The target is the peptidoglycan-recognition protein of Argopecten irradians.

Target sequence: MGFSLIVGGTSDRICDNIHVISRDDWGARSPTTRSGLSDPVNMFLVHHTATDTCDDVSSCSSILRGIQNYHINNKEWSDIGYSFLIGGDGQVYEGRGWGVVGAHTYNYNRRGYAVSFIGNFETTLPSTRARNAARALIQCGVDKGHINEDYTLHGHRDADRRVHPTVCPGQRLYDEISTWPHFDSNVPR

Starting minibinder: MNYEIELRDDRQMLLFDLAEAALRDPGGAPEFYEAVRALLPQAETERERRAILRIAARYERRRRALQ

Here is the predicted structure of the unmutated complex.
């Protein structure tokens, strides 16, 4: 939803019209290690970063570098944990990307990809552009074979089985994604 | 609790979360240290072993700062 398909044959896909801001473009550090993930996955997880929001590539890139530093330096993770992130500018930012195991959802990092909305969405929604970008990214993942057609969509909170469960991705955003196709508050297994 | 965990980042995620929980409620410290002891032998590299020890050291510094 939110994208008009261009009439022009079988090569016109949502993926062809999605621009991802690369790791080089936002100034990412190289990961310390990477673990490959065999596509396709059956789950897609929605997070928020719980940081300030951003409305342009410059401010979003600054936040991304801060998040990456926190994940690597403080949490001792290999890289920024999310597969992709989405700014208030509606741009998709490359995190670990497709084909790489994440560090986003404990016990589910090998089983799904994740997008994180940049900001804190307990009481507010991400912009319409950001929400449309997320849905397009997921559909692109399905179209390219990264995500199974029958995948389930979850908020981070739905999958968190740890001692101190998370409220991520924020209640307002959670209410929103609960209306999206494929949403399921019950995680597989 | 069984702490046999295949992926490095999953091990680091567990340890960080247990440390934060133990800072909030000191009754959680035994579980944190048990996890450290169980996960150190599973580290695949010396870099990872040092990372686990840094997590524990950070916890201890923060705990002392709360006293």
């Amino acid at each position: 939803m939110g994208f008009s398909l261009i009439v022009g044959g079988t090569s016109d896909r949502i993926c062809d019209n999605i621009h991802v801001i690369s790791r080089d473009d936002w100034g990412a550090r190289s990961p310390t290690t990477r673990s490959g993930l065999s596509d396709p996955v059956n789950m897609f997880l929605v997070h928020h970063t719980a940081t300030d929001t951003c409305d342009d590539v410059s401010s979003c890139s600054s936040i991304l570098r801060g998040i990456q530093n926190y994940h690597i330096n403080n949490k001792e993770w290999s890289d920024i944990g999310y597969s992709f992130l989405i700014g208030g500018d509606g741009q998709v930012y490359e995190g670990r990307g497709w084909g790489v195991v994440g560090a986003h959802t404990y016990n589910y990092n090998r089983r799904g990809y994740a997008v994180s909305f940049i900001g804190n969405f307990e009481t507010t929604l991400p912009s319409t552009r950001a929400r449309n970008a997320a849905r397009a990214l997921i559909q692109c993942g399905v179209d390219k074979g990264h995500i199974n057609e029958d995948y389930t969509l979850h908020g981070h909170r739905d999958a968190d089985r740890r001692v101190h469960p998370t409220v991520c991705p924020g209640q307002r955003l959670y209410d929103e994604i609960s209306t999206w196709p494929h949403f399921d508050s019950n995680v597989p297994r | 609790m069984n702490y046999e965990i295949e992926l490095r980042d999953d091990r680091q995620m567990l340890l960080f979360d247990l440390a934060e929980a133990a800072l909030r409620d000191p009754g959680g410290a035994p579980e944190f240290y048990e996890a450290v002891r169980a996960l150190l032998p599973q580290a695949e590299t010396e870099r990872e072993r040092r990372a686990i020890l840094r997590i524990a050291a950070r916890y201890e510094r923060r705990r002392r700062a709360l006293q």

All structures and binding outcomes here are computed predictions, with no affinity measurements behind them.

Candidate 1 makes the substitution Q12K in binder helix 1, where Gln12 rests against the target's Glu76. The change is predicted to weaken binding, so the starting design remains the incumbent, the best so far. No reliable pose emerges, and the contacts do not explain why a positive charge beside a glutamate is disfavored.

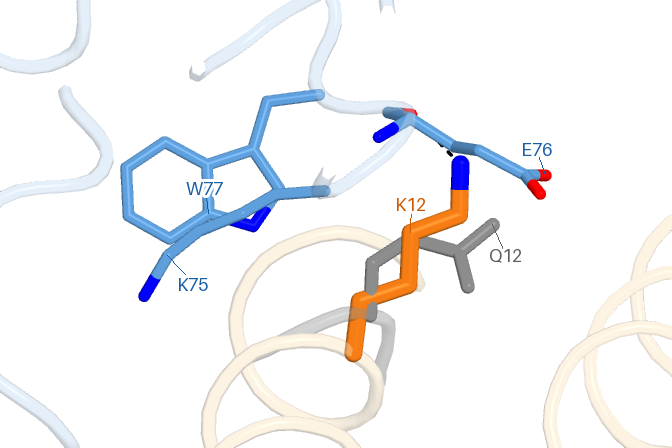
Q12K near target Lys75, Glu76 and Trp77, with the old side chain gray, the new one orange and target residues blue. Here and below, any dashes link polar atoms that lie close in one sampled model; the text follows the consensus of the predictions, so the two can differ.

Candidate 2 carries L14E, replacing a helix 1 leucine that lies against target Tyr106. The calculation strongly disfavors it and cannot place the binder with confidence. A carboxylate is probably a poor replacement for a nonpolar side chain covering an aromatic ring.

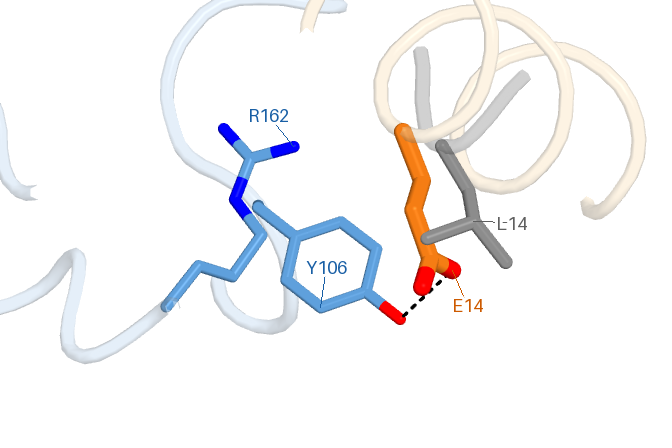
L14E beside target Tyr106 and Arg162.

Candidate 3 is M13V. In helix 1, Met13 nestles among the target's Trp77, Ala103, His104 and Tyr106. Predicted binding weakens sharply, and the pose becomes uncertain. Short, branched valine likely cannot span the surface that flexible methionine reaches.

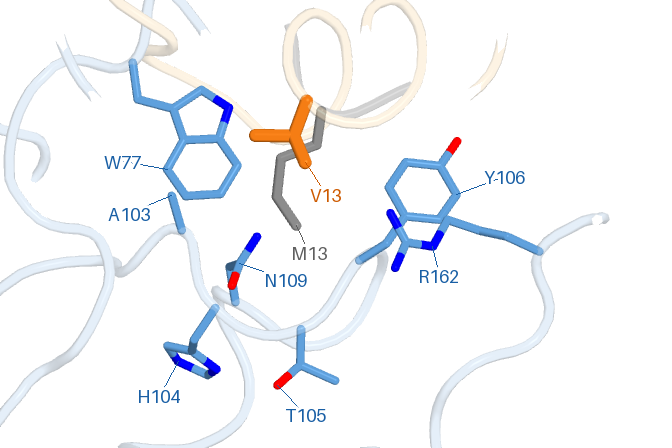
M13V overlaid on the incumbent's pose, among target Trp77, Ala103, His104 and Tyr106.

Candidate 4 introduces A21V farther along helix 1, where alanine only grazes target His164. It is predicted to weaken binding greatly. With no dependable pose, the cause is unclear, though extra bulk or valine's lower helix propensity could contribute.

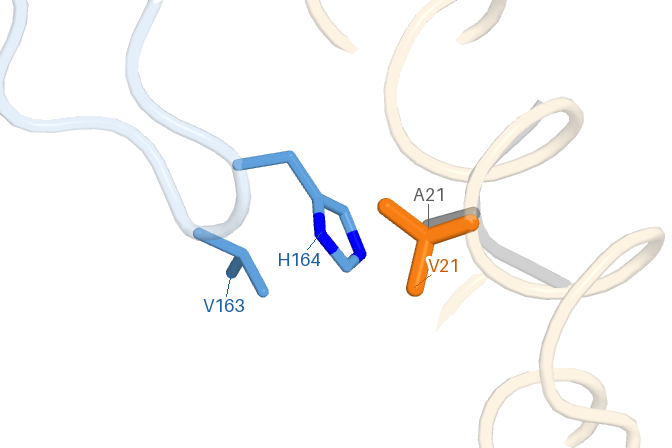
A21V on the incumbent's pose, near target Val163 and His164.

Candidate 5, D17N, neutralizes a helix 1 aspartate that has no persistent contact with the target. The calculation comes out heavily against it and yields no trustworthy complex. Direct contacts cannot account for this; longer-range attraction to target Arg162 is one possibility.

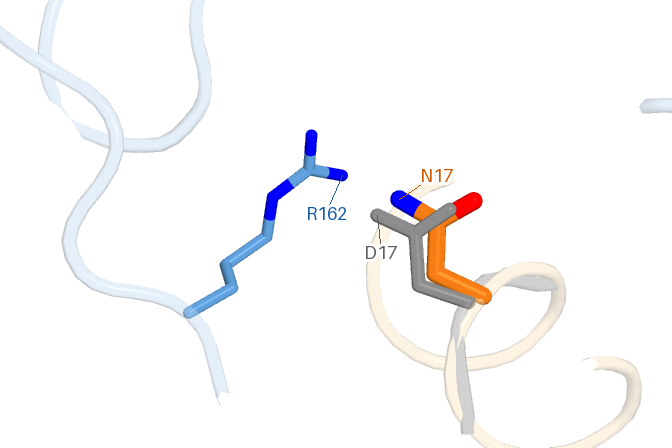
D17N on the incumbent's pose, with target Arg162.

Candidate 6 makes D9S early in helix 1. Asp9 sits against target Trp77 and Ser78, hydrogen-bonds to the backbone and side chain of Ser78, and forms a salt bridge with target Arg96. The substitution is strongly disfavored, leaving the binding mode unresolved. Serine presumably lacks both the charge and the reach to sustain this network.

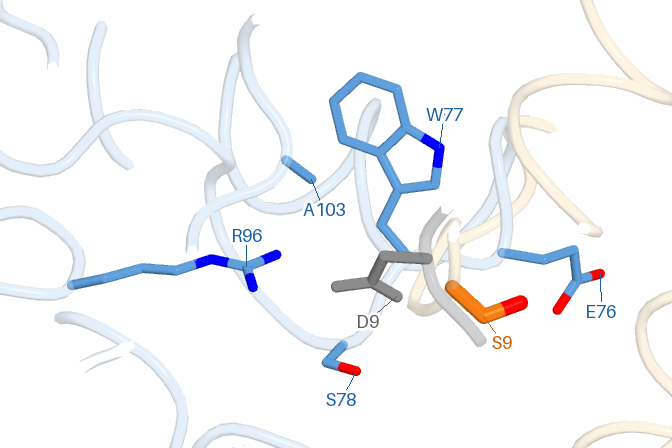
D9S on the incumbent's pose, facing target Trp77, Ser78 and Arg96.

Candidate 7 combines M13Y and F16M in helix 1. Met13 occupies the target patch between Trp77 and Tyr106, while Phe16 leans on target Lys75. Together they are predicted to weaken binding substantially, and no clear pose results. A rigid tyrosine may fit poorly, or the phenyl ring may be missed; the effects cannot be separated.

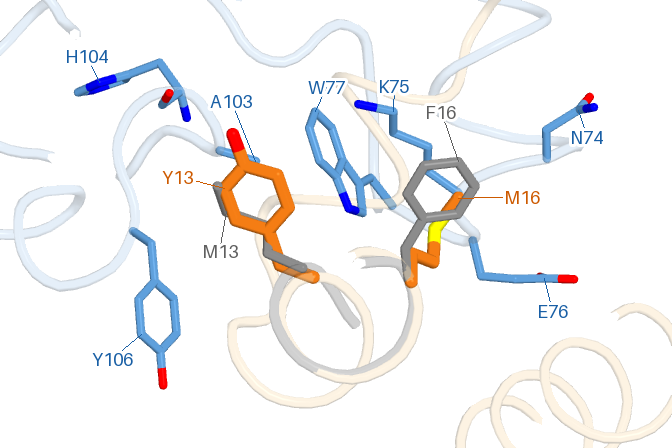
M13Y and F16M on the incumbent's pose, with target Lys75, Trp77 and Tyr106.

Candidate 8 carries D10E in helix 1, where Asp10 hydrogen-bonds to target Asn109 and pairs with target Arg110. The calculation strongly favors it, and it becomes the incumbent. Glu10 gives up the salt bridge but keeps the Asn109 bond, lies against target Tyr106 and bonds to the backbone of target Asn107. Elsewhere, binder Phe16 and Arg54 gain packing against target Asn74 and Glu76, respectively. The extra methylene seems to supply the reach needed to engage this target loop.

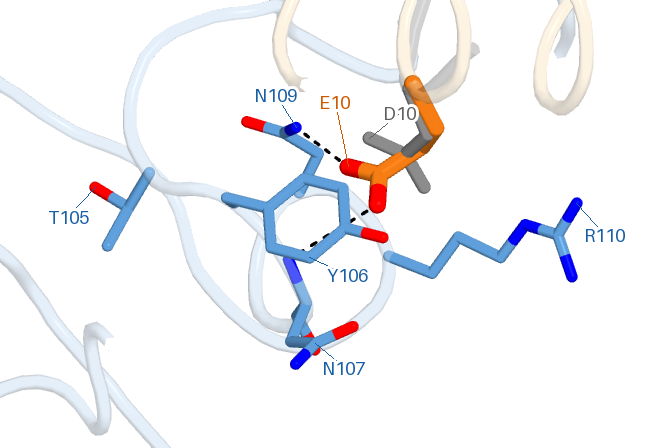
D10E among target Tyr106, Asn107, Asn109 and Arg110.

Candidate 9 adds R54E to the Glu10 design. Arg54, in helix 3, lies along target Glu76 and forms a salt bridge with it. Modelled binding is far weaker, with no settled placement. The charge reversal likely turns attraction into repulsion.

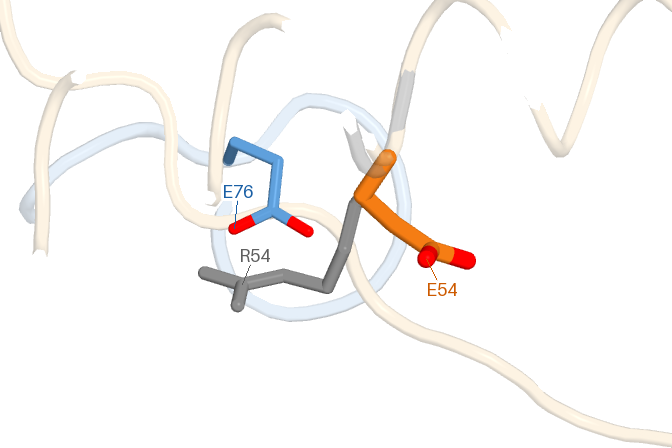
R54E on the incumbent's pose, opposite target Glu76.

Candidate 10 is M13Q, at a methionine that now touches target Thr105 as well as Trp77, Ala103, His104 and Tyr106. It is heavily disfavored, and the complex is poorly defined. Glutamine has roughly methionine's length, which suggests that this patch needs nonpolar character as well as reach.

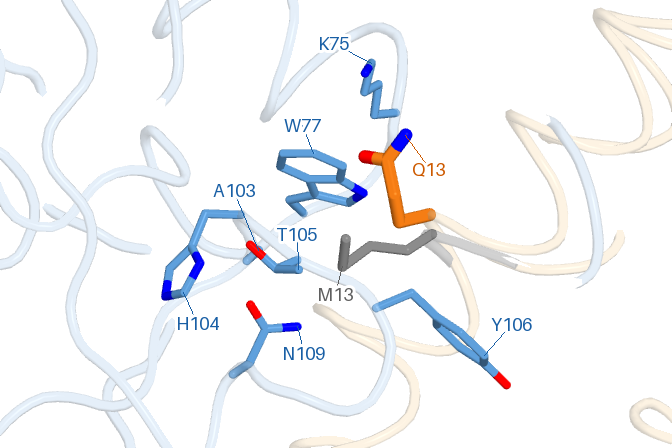
M13Q on the incumbent's pose, amid target Trp77, Ala103, Thr105 and Tyr106.

Candidate 11 pairs Y3D with E10R. Tyr3 lies in a binder loop without lasting target contact, whereas Glu10 engages target Tyr106, Asn107 and Asn109. A large loss of binding is predicted, without a credible pose. Arginine cannot accept hydrogen bonds as glutamate does and may repel target Arg110, although Y3D could share responsibility.

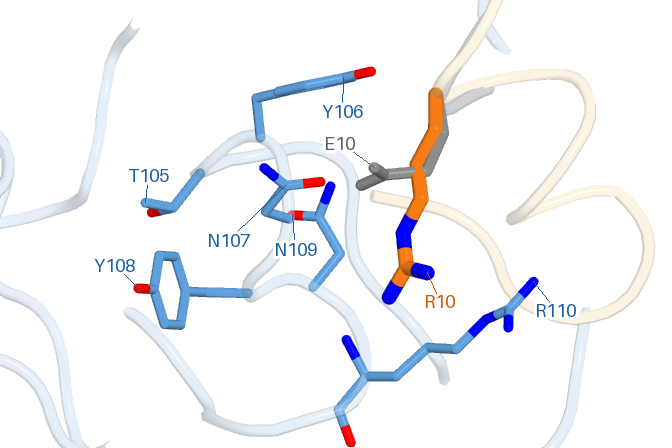
E10R on the incumbent's pose, near target Tyr106, Asn107, Asn109 and Arg110.

Candidate 12 introduces D9Y. Asp9 still bonds to target Ser78 and Arg96 and touches Trp77 and Ala103. The substitution is predicted to weaken binding severely, and the binder's position is uncertain. Since small serine and bulky tyrosine both fare poorly, loss of the carboxylate is the likeliest shared cause.

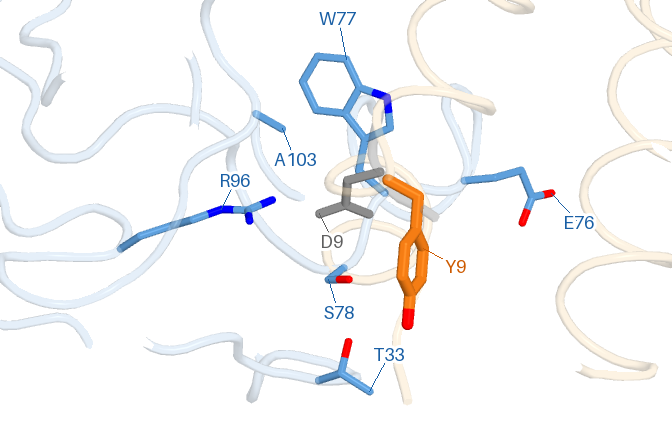
D9Y on the incumbent's pose, with target Trp77, Ser78, Arg96 and Ala103.

Candidate 13 makes R8E and E10V in helix 1. Arg8 hydrogen-bonds to target Thr33 and Ser78, and Glu10 to target Asn107 and Asn109. The calculation disfavors the pair by a wide margin and offers no reliable geometry. Valine's side chain cannot hydrogen-bond, and R8E swaps a donor for an acceptor, so either may be responsible.

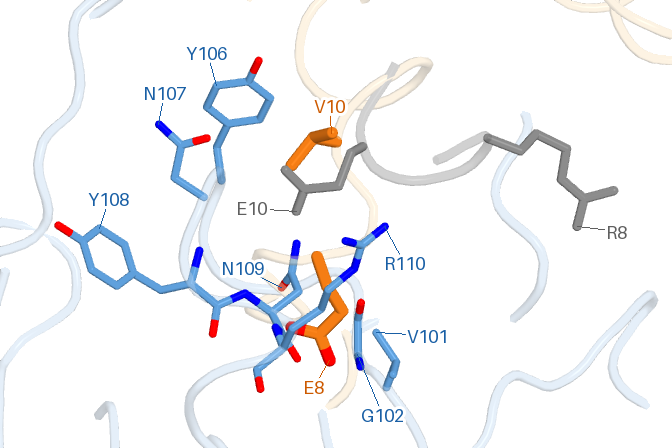
R8E and E10V on the incumbent's pose, with target Val101, Tyr106, Asn109 and Arg110.

Candidate 14 changes helix 3 with R54N and R58T. Arg54 pairs with target Glu76, while Arg58 just brushes target Asn74. Predicted binding falls steeply, and no convincing pose remains. Losing the Glu76 salt bridge would fit the R54E result, but R58T is not tested alone.

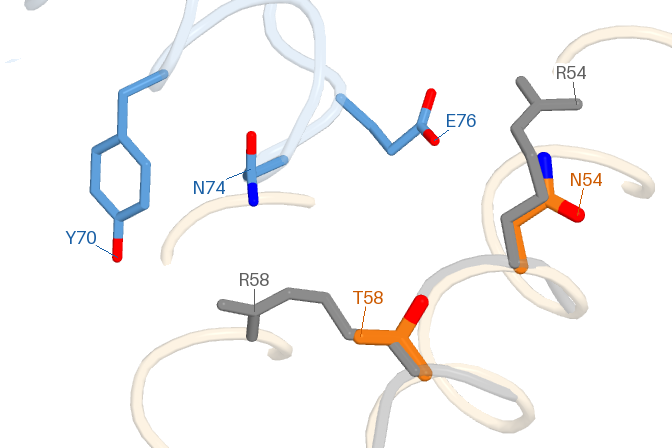
R54N and R58T on the incumbent's pose, near target Tyr70, Asn74 and Glu76.

Candidate 15 places T45D in a binder loop that has no consistent contact with the target. It is predicted to strengthen binding and joins D10E in the incumbent. Asp45 makes no steady contact either, and binder Arg8 loses its hydrogen bond to target Ser78. The contacts leave the gain unexplained.

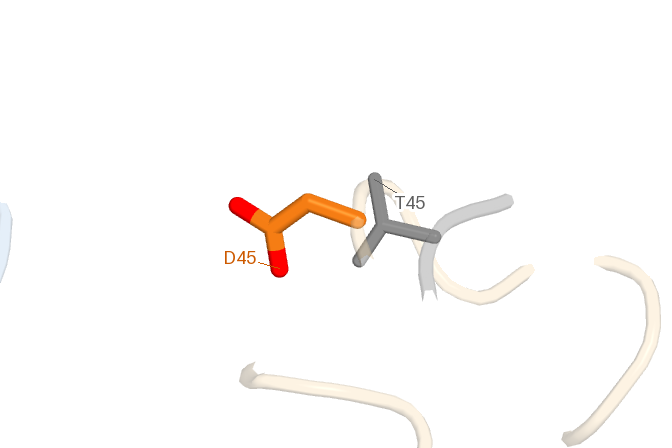
T45D, with no target residue near enough to draw.

Candidate 16 combines Q12K and R61E. Gln12 rests on target Glu76, and Arg61, in helix 3, has no regular target partner. The calculation favors the pair, and both are carried forward. Lys12 stays against Glu76 and adds a hydrogen bond to its backbone, while Glu61 finds no steady partner. Binder Ile5 now settles against target Tyr106, and binder Arg8 against target Thr33. The new bond may help, but Q12K alone is disfavored in the starting design, so the gain could come from R61E or depend on the earlier substitutions.

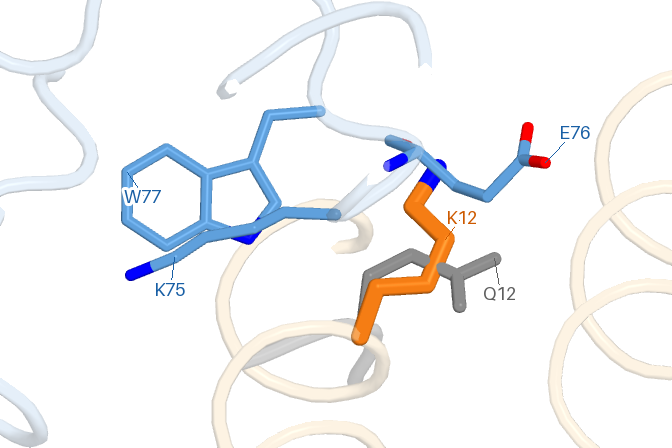
Q12K beside target Lys75, Glu76 and Trp77.

Candidate 17 is D17E; in the current incumbent, Asp17 touches target Val163 and His164. Predicted binding is essentially unchanged, so Asp17 stays. Glu17 touches His164 and hydrogen-bonds to it but loses Val163, possibly an even trade.

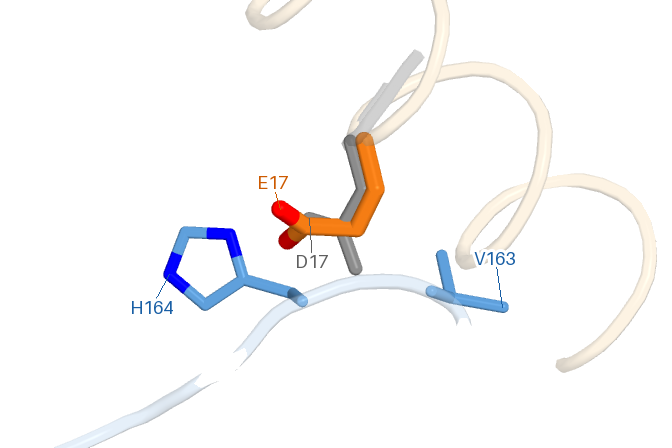
D17E next to target Val163 and His164.

The best design overall is candidate 16, carrying D10E, Q12K, T45D and R61E. The calculation favors it far above the start and models its interface with confidence.

Final sequence: MNYEIELRDERKMLLFDLAEAALRDPGGAPEFYEAVRALLPQAEDERERRAILRIAARYEERRRALQ

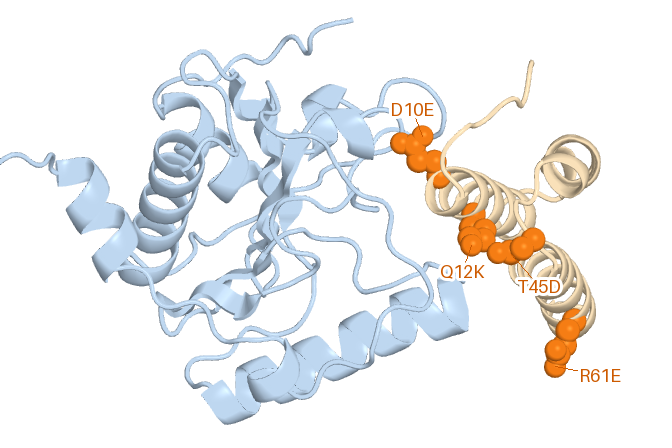
The final complex, with the target pale blue, the binder pale orange and side chains that differ from the start as orange spheres.

For this target, the predictions favor an interface centered on binder helix 1. Position 9 suits aspartate, which ties together target Ser78 and Arg96. Position 10 suits glutamate, long enough to reach target Tyr106 and the Asn107 backbone while holding Asn109. Beside these acids, flexible, nonpolar Met13 spans the target from Trp77 to Tyr106, and Leu14 covers Tyr106. Phe16 rests on target Lys75, though its contribution is never isolated.

Target Glu76 appears to suit positive partners, with the clearest evidence for binder Arg54. Arg58 also forms a salt bridge with it in the final model, while Lys12 is favored only in combination. Position 17 accepts either acid. Asp45 and Glu61 belong to the favored design, although neither makes a steady target contact.

The predictions argue against removing the negative charge at binder positions 9, 17 and probably 10, shortening Met13 or making it polar, putting an acid at 14 or 54, and enlarging Ala21 to valine.